# Nanobody variants against a molybdenum cofactor synthesis domain-containing protein

Target, molybdenum cofactor synthesis domain-containing protein: MSTRGPATYDGIVSTETNVTTGTQARPQERDRLGTGRTAAVIIASTSAARGEAADTTGPILVDWLRTRGYEAPEAIVVRDGEPVGQALRTLLIDTPESERPRIIVTSGGTGLAPDDRTPEFTAELLERQSPGLIYAMWRKGLEATTSAVMSRGVAGVRGRSFVINFPGSKGGVKDGITVIDELLEHIQTSIEDTTDHGPRV

Starting nanobody, numbered sequentially rather than by an antibody scheme: QLQLVESGGGLVQAGGSMRLSCAASGSIIISIDGWHRQAPGKQRELVAAIIDDETSYDDSVKGRFTISRDNTKNTVYLQMNSLKVEDTAVYYCARISVFNPGKAYWGQGTQVTVSS

Backbone model:
Amino acid sequence: MSTRGPATYDGIVSTETNVTTGTQARPQERDRLGTGRTAAVIIASTSAARGEAADTTGPILVDWLRTRGYEAPEAIVVRDGEPVGQALRTLLIDTPESERPRIIVTSGGTGLAPDDRTPEFTAELLERQSPGLIYAMWRKGLEATTSAVMSRGVAGVRGRSFVINFPGSKGGVKDGITVIDELLEHIQTSIEDTTDHGPRV
Amino acid sequence: QLQLVESGGGLVQAGGSMRLSCAASGSIIISIDGWHRQAPGKQRELVAAIIDDETSYDDSVKGRFTISRDNTKNTVYLQMNSLKVEDTAVYYCARISVFNPGKAYWGQGTQVTVSS
Repeated sequence: MSTRGPATYDGIVSTETNVTTGTQARPQERDRLGTGRTAAVIIASTSAARGEAADTTGPILVDWLRTRGYEAPEAIVVRDGEPVGQALRTLLIDTPESERPRIIVTSGGTGLAPDDRTPEFTAELLERQSPGLIYAMWRKGLEATTSAVMSRGVAGVRGRSFVINFPGSKGGVKDGITVIDELLEHIQTSIEDTTDHGPRV
Repeated sequence: QLQLVESGGGLVQAGGSMRLSCAASGSIIISIDGWHRQAPGKQRELVAAIIDDETSYDDSVKGRFTISRDNTKNTVYLQMNSLKVEDTAVYYCARISVFNPGKAYWGQGTQVTVSS
């Protein structure tokens, strides 16, 4: 058996939040949120792409998305810079519309180095940005870490895909999961346009 | 175009205090603001950050430095107490607006020199 059954609610999100019980989906419902949908993880890391360092954030993100019920392949690891943009275009433009991931998360490439251009490549593909989500991530990052980071990540939608940039550190990824996991159902419902009453024939 | 201008740097004796200011032009906006420093031969590092009422500090400055923001003046401050020679660096302020988080704005830097 390749799966362990539904991922247990092990505290990825709710154990870090103050009090959200009234607005929180029950664990079983959150584990089925991704049913019939795919998700993708892109890791922007030159050292990991060259095999010079291990990718430590991709498995965390993939496991999170699989726990929520998405079909999520292993992370796509690319070098910083243009290869990130190419990976995003492949997922958002070149992939047939019916096969596009519902959720796309990236990690890395949000710092100040010349090759840290993940936000620029992401922003040019988004139809709308969600600045409130980036604000929430900043507040969580300052609250939770002993070393502050100022990430240039963006978040938003294209078609029925939601895209968000996470920082490249494990702490930044875990903070991002904490923030986004609580909102994932709302985000997904909004981009799927429930007034459409499902897919066409 | 948003501009950030640092002031307040200079020479100070070890154990002394200094306050840096970072005045931002334009409208007050929701942003994350930070002070970074770069010592000779070292990489630029984040020292302190603030958004609204939340602050965070590098371990090397906790208890000695305080970041604050005055929205009436659109200015971010770094109060530096109990200065050490190791604090010698060029200090830069930075701002990222929630409305364009992919772009960081930087000041030109102000030198802080702590003599023993």

All structures and binding outcomes here are computed predictions, not measurements.

## Step 1: p.Glu54Leu

Binder Glu54, in CDR2, forms a salt bridge with target Arg139, rests against Leu142 and lies near Glu143. The binder with p.Glu54Leu is a stronger predicted hit than the starting design and becomes the running best. Leu54 lies against all three target residues. Nonpolar contact and relief from repulsion with Glu143 probably outweigh the lost salt bridge.

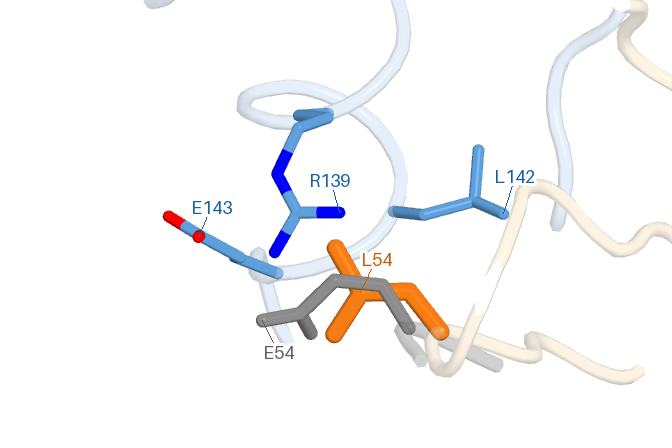
The p.Glu54Leu site, with the old side chain gray, the new one orange, and target Arg139, Leu142 and Glu143 blue. These views use one predicted model apiece and draw its polar contacts as dashes; only those that persist from model to model count as bonds in the text.

## Step 2: p.Ile32Trp + p.Ala49Ile

Binder Ile32, in CDR1, contacts target Trp138 and Met150, while Ala49, in CDR2, grazes target Leu142, Ala148 and Met150. The pair seems to diminish predicted affinity greatly and is dropped. No reliable pose emerges. Both side chains grow, so crowding is plausible, but neither can be singled out.

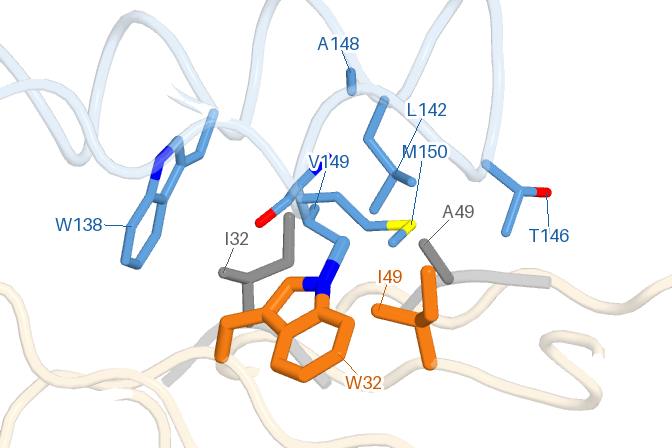
p.Ile32Trp + p.Ala49Ile beside target Trp138, Leu142 and Met150.

## Step 3: p.Asp52Phe + p.Val98His

Binder Asp52, in CDR2, hydrogen-bonds to target Tyr135 and pairs with Arg139. Val98, in CDR3, touches target Pro131, Tyr135 and Trp138. Built from the running best, this variant is predicted to be much the weaker binder and is set aside. Its placement is uncertain. Removing aspartate's polar bonds or putting histidine on a largely nonpolar patch could each be responsible.

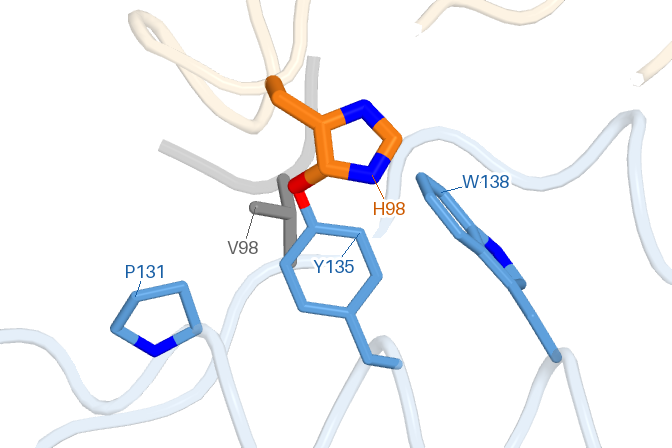
p.Val98His with target Pro131, Tyr135 and Trp138.

## Step 4: p.Ser31Lys + p.Gly34Phe

In CDR1, Ser31 brushes target Trp138 and Gly34 brushes target Met150. The variant is expected to bind far worse, so the running best stands. There is no dependable pose to inspect. The space around the glycine may be too small for a ring, although the lysine could also contribute.

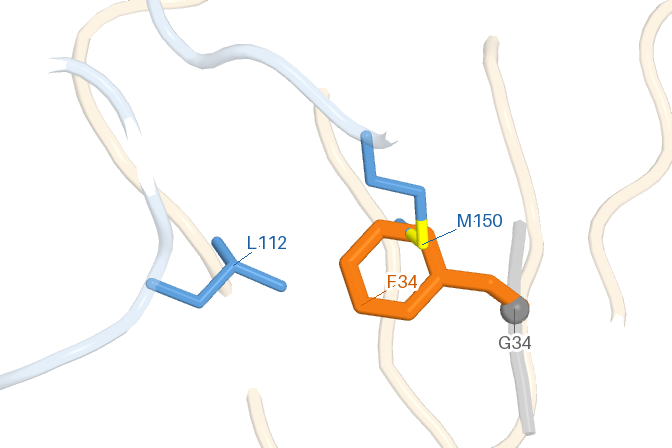
p.Gly34Phe laid onto the earlier design's pose, near target Leu112 and Met150.

## Step 5: p.Asp33Met + p.Ser56Ala

Asp33, in CDR1, has marginal contact with target Met150, and Ser56, in CDR2, sits against target Ala148. Introduced into this binder, the pair is a large setback for predicted binding and is not kept. Met33 still only skims target Met150, while binder Ala56 and Ile51 now meet target Leu142. These contacts do not explain the decline.

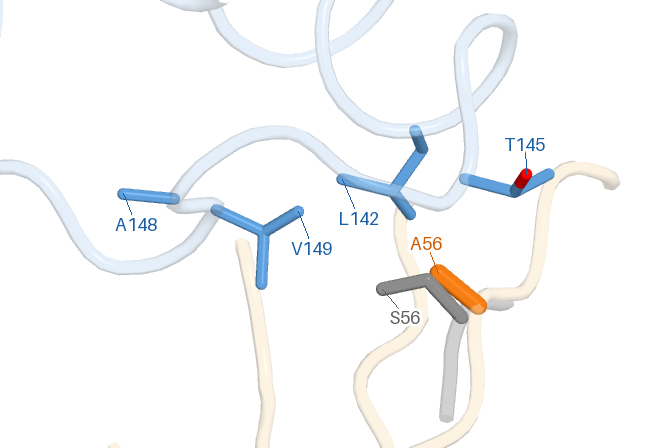
p.Ser56Ala among target Leu142, Thr145, Ala148 and Val149.

## Step 6: p.Pro101Leu

Binder Pro101, in CDR3, leans on target Val154. p.Pro101Leu is a large loss for modelled binding and is discarded. The variant cannot be placed with confidence, so any reason is tentative: a bulky, branched, nonpolar side chain may fit poorly where this loop meets the target.

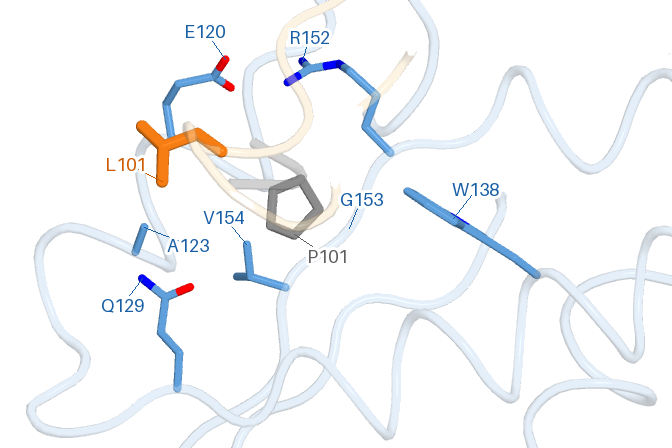
p.Pro101Leu near target Ala123, Gln129, Arg152 and Val154.

## Step 7: p.Ile32Val + p.Ser56Ala

Binder Ile32 touches target Trp138 and Met150, and binder Ser56 touches target Ala148. The binder with both substitutions is a weaker predicted hit than the running best, which stays. Val32 keeps both partners, while Ala56 only grazes target Leu142. Binder Ile51 gains contact with Leu142, but framework Leu46 loses target Ala148 and Val149. Trimming two side chains may loosen the fit along this target loop.

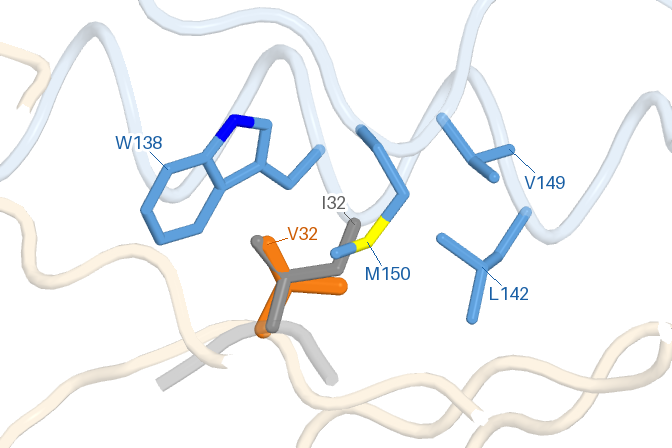
p.Ile32Val with target Trp138, Leu142, Val149 and Met150.

## Step 8: p.Val98Ala + p.Pro101Gly

In CDR3, Val98 contacts target Pro131, Tyr135 and Trp138, and Pro101 contacts target Val154. The pair seems to enhance predicted affinity and joins Leu54 in the running best. Ala98 retains Pro131 and Trp138, while Gly101 lightly touches target Pro119, Ala123, Gln129, Arg152 and Val154. Smaller residues and a freer backbone may let the loop settle more comfortably, though the credit cannot be divided.

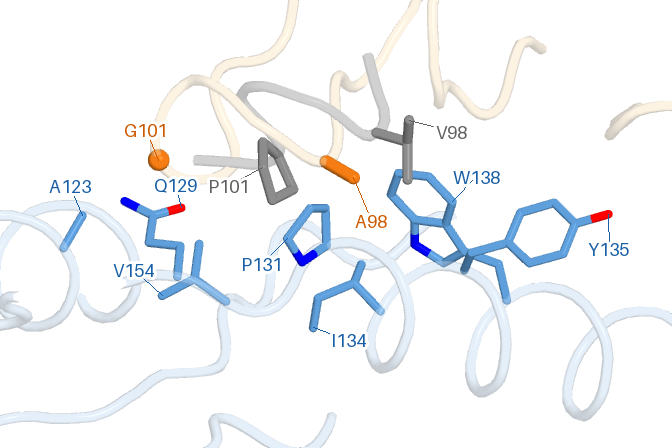
p.Val98Ala + p.Pro101Gly beside target Pro131, Tyr135, Trp138 and Val154.

## Step 9: p.Asp33Tyr + p.Gly102Asp

Binder Asp33 just reaches target Met150, and Gly102, in CDR3, makes a backbone hydrogen bond to target Arg152. This variant of the running best is computed to be by far the weaker binder and is dropped. It has no trustworthy pose. An acid near arginine might look attractive, but a buried charge, or the bulk of Tyr33, could cost more than any pairing returns.

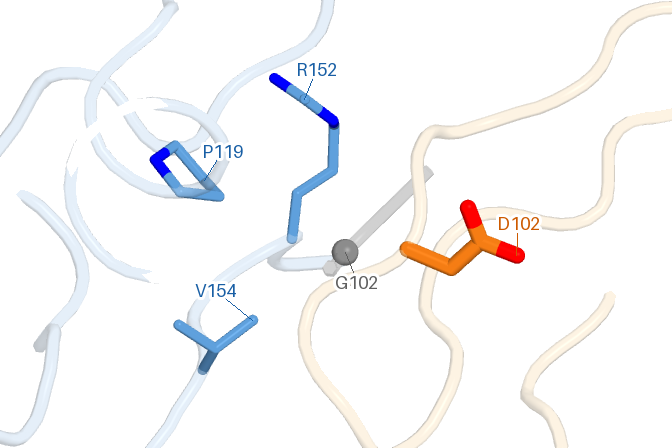
p.Gly102Asp laid onto the earlier design's pose, with target Pro119, Arg152 and Val154.

## Step 10: p.Gly101Asn

Binder Gly101 lightly touches target Pro119, Ala123, Gln129, Arg152 and Val154. The p.Gly101Asn variant is expected to bind about equally, and glycine stays. Asn101 meets Ala123 and hydrogen-bonds to Gln129. The new bond may only repay the cost of taking the amide out of water.

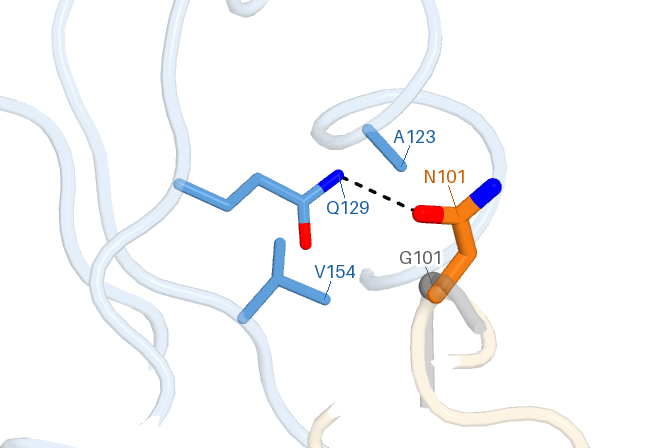
p.Gly101Asn with target Ala123, Gln129 and Val154.

## Step 11: p.Ile51Leu + p.Gly102Thr

Ile51, in CDR2, rests on target Tyr135 and Trp138, and binder Gly102 bonds through its backbone to target Arg152. Introduced together, the substitutions are an improvement for predicted binding, and both are carried forward.

Leu51 keeps its partners and adds Arg139 and Leu142 along the target helix. Thr102 preserves the backbone bond, adds a hydrogen bond to the backbone of Arg152, and nestles against target Ile134, Arg152 and Val154. Binder Ala49 and Ile96 gain target Met150 and Leu112, respectively, while binder Leu46 and Ser56 loosen from target Ala148 and Leu142. Broader helix coverage and threonine's mix of methyl and hydroxyl groups may both help.

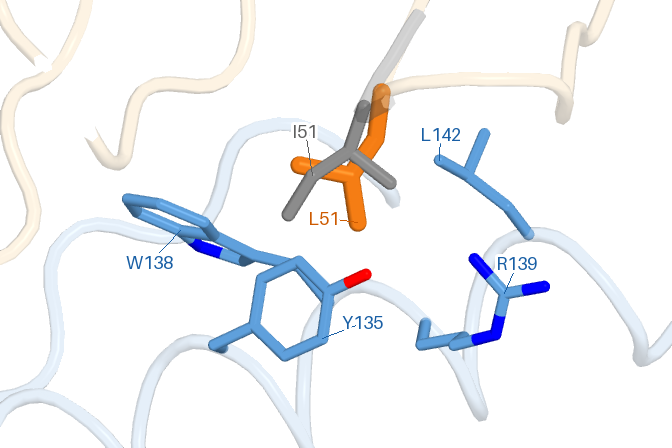
p.Ile51Leu beside target Tyr135, Trp138, Arg139 and Leu142.

## Step 12: p.Ser56Phe + p.Phe99Val

Binder Ser56 skims target Leu142 and Val149, and Phe99, in CDR3, touches target Pro131. The pair is predicted to be binding-neutral and is not adopted. Phe56 lies against target Thr145 and Val149, and Val99 still reaches Pro131. Both sites may tolerate a change in size, or opposing effects may cancel.

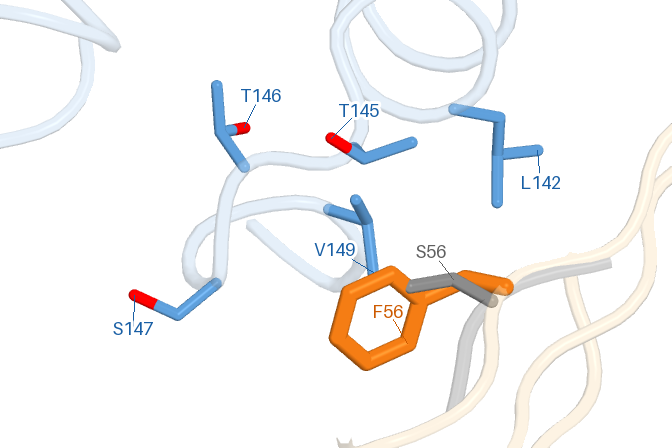
p.Ser56Phe near target Leu142, Thr145 and Val149.

## Step 13: p.Ile32Tyr + p.Ile96Phe

Binder Ile32 and CDR3 residue Ile96 share target Trp138 and Met150, and Ile96 also reaches target Leu112 and Arg152. The binder with both aromatics is a far weaker predicted hit than the running best and is set aside. Tyr32 keeps Trp138 and hydrogen-bonds to the backbone of target Val149, while Phe96 retains only Leu112. Both lose Met150, as does binder Ala49, and binder Thr102 loses its backbone bond to Arg152. The rings probably overfill a region suited to isoleucine.

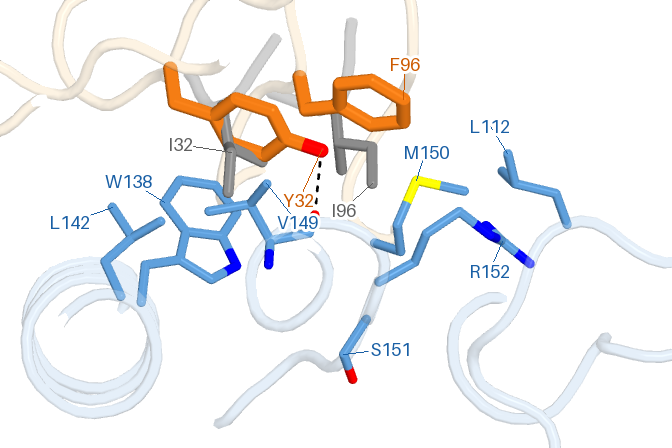
p.Ile32Tyr + p.Ile96Phe among target Leu112, Trp138, Val149 and Met150.

## Step 14: p.Asp52Glu + p.Gly101Arg

Binder Asp52 touches and hydrogen-bonds to target Tyr135, and binder Gly101 grazes the target around Gln129 and Val154. The pair seems to diminish computed affinity and is not retained. Glu52 keeps Tyr135 and adds a salt bridge to target Arg139. Arg101 only brushes target Arg152 and Val154, and binder Ala98 loses target Pro131. A long cation near Arg152 may unsettle CDR3, though its effect is not isolated.

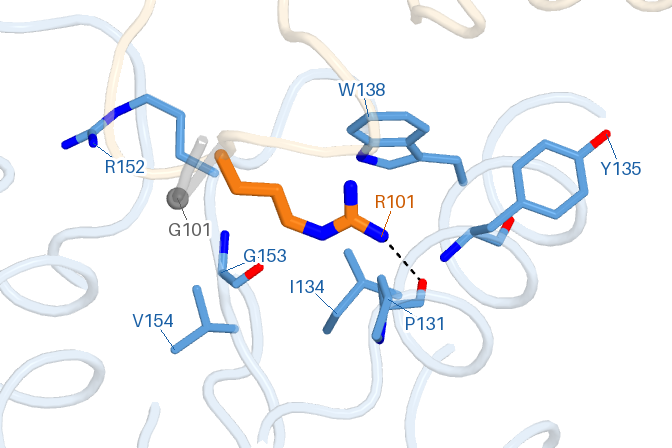
p.Gly101Arg, with the old binder laid onto the new pose, near target Arg152 and Val154.

## Step 15: p.Gly34Lys + p.Ile96Tyr

Binder Gly34 just reaches target Met150, while binder Ile96 contacts target Leu112, Trp138, Met150 and Arg152. Built from the running best, the variant is modelled as much the weaker binder and is discarded. Lys34 gains nothing, and Tyr96 merely grazes Leu112 and Trp138. Binder Ile32 and Ala49 lose Met150, and binder Thr102 loses its backbone bond. The added bulk probably pushes the binder off the target loop carrying Met150.

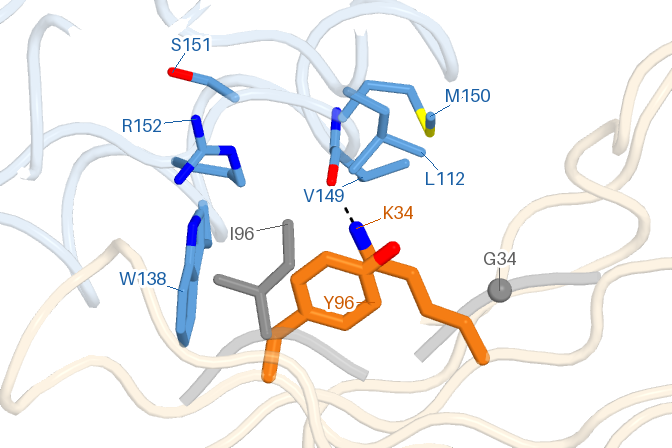
p.Gly34Lys + p.Ile96Tyr with target Leu112, Trp138, Met150 and Arg152.

## Step 16: p.Leu54Gln + p.Lys103Trp

Binder Leu54 lies along target Arg139, Leu142 and Glu143, and Lys103, in CDR3, brushes target Arg152. The variant is expected to bind far worse, leaving the running best unchanged. Gln54 hydrogen-bonds to Arg139 and keeps Leu142 but loses Glu143, while Trp103 finds no lasting partner. Binder Ala49 and Ile96 lose target Met150 and Leu112, respectively. Polar bonds may be a poor trade for leucine's nonpolar surface, or tryptophan may disturb CDR3.

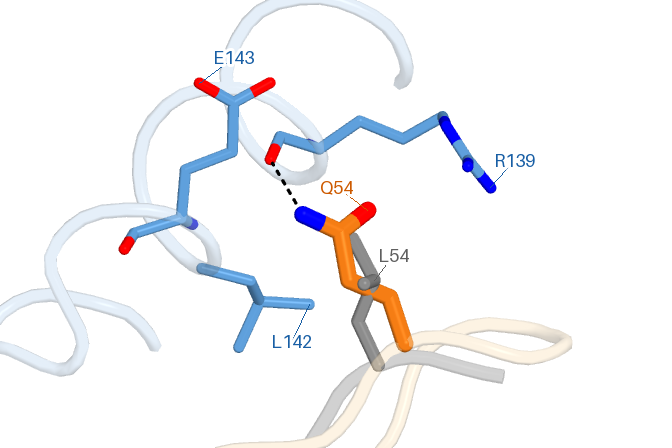
p.Leu54Gln beside target Arg139, Leu142 and Glu143.

## Step 17: p.Ile30Asn + p.Ile32Val

In CDR1, Ile30 rests on target Tyr135, and Ile32 on target Trp138 and Met150. Introduced into this binder, the pair is a major setback for predicted binding and is dropped. Asn30 hardly reaches Tyr135, and Val32 trades Met150 for target Val149. Binder Leu46 and Ser56 pick up target Thr146, while binder Ala49, Leu54 and Ile96 each lose a partner. Less nonpolar surface in CDR1 may let the binder slip.

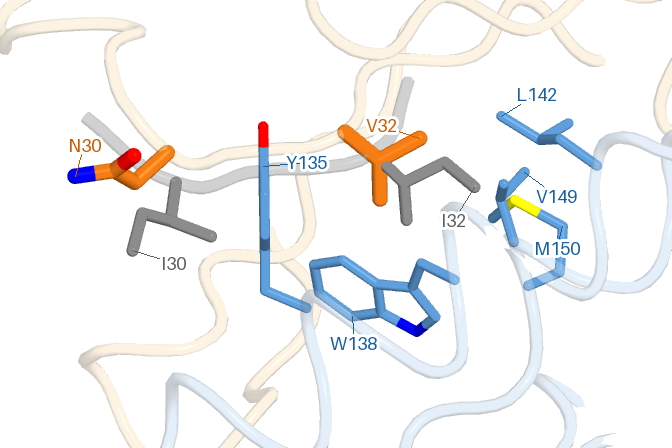
p.Ile30Asn + p.Ile32Val near target Tyr135, Trp138, Val149 and Met150.

## Step 18: p.Ile32Val + p.Ala98Phe

Binder Ile32 contacts target Trp138 and Met150, and binder Ala98 contacts target Pro131, Ile134 and Trp138. The pair is a large loss for modelled binding and is not kept. Val32 holds both partners, while Phe98 exchanges Ile134 for target Tyr135. Binder Ala49 loses Met150, and binder Phe99 loses Pro131. The ring may lift CDR3 from the helix, but valine could share the blame, since every variant carrying Val32 fares worse.

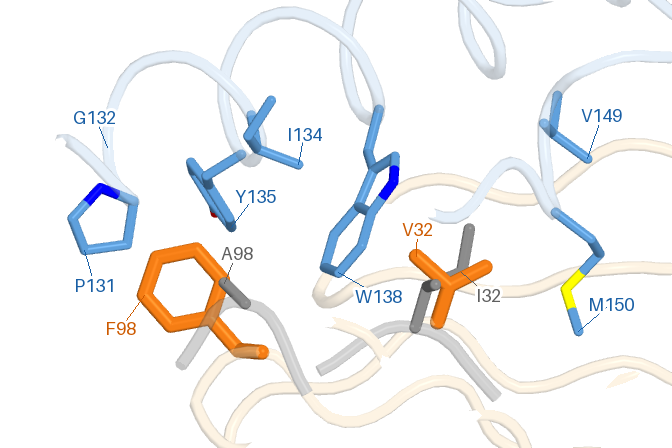
p.Ile32Val + p.Ala98Phe with target Pro131, Ile134, Tyr135, Trp138 and Met150.

## The best design and what the predictions favor

The overall best carries p.Ile51Leu + p.Glu54Leu + p.Val98Ala + p.Pro101Gly + p.Gly102Thr. It is predicted to bind far better than the start, with a confidently modelled interface.

Final sequence: QLQLVESGGGLVQAGGSMRLSCAASGSIIISIDGWHRQAPGKQRELVAAILDDLTSYDDSVKGRFTISRDNTKNTVYLQMNSLKVEDTAVYYCARISAFNGTKAYWGQGTQVTVSS

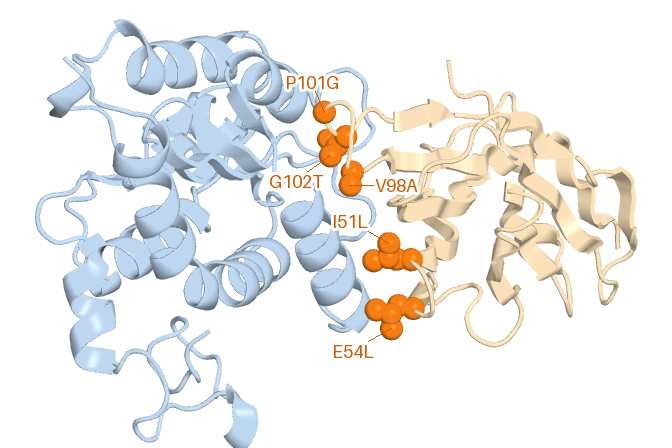
The final complex, with the target pale blue, the binder pale orange and side chains that differ from the start as orange spheres.

The predictions favor medium-sized aliphatic side chains over the target's helix and the loop bearing Met150. Binder Ile32 and Ile96 share target Trp138 and Met150, with binder His36, Leu46 and Ala49 also around the methionine and framework Trp106 on target Leu112. Binder Ile30, Leu51 and Leu54 cover the helix from Tyr135 to Glu143, and leucine in place of glutamate at 54 is the only gain traced to a single substitution. Alongside them, binder Asp52 hydrogen-bonds to target Tyr135, and binder Asp53 pairs with target Arg139.

In CDR3, the predictions favor compact residues: alanine at 98, glycine or asparagine at 101, and threonine at 102 to meet target Arg152. They disfavor leucine at 101. On the evidence of paired substitutions, they also disfavor aromatics at binder positions 32 and 96, bulk at 33 and 34, and smaller replacements for the CDR1 isoleucines. An extra hydrogen bond or salt bridge does not ensure better predicted binding, and preserving the close nonpolar fit around target Trp138 and Met150 appears to matter more.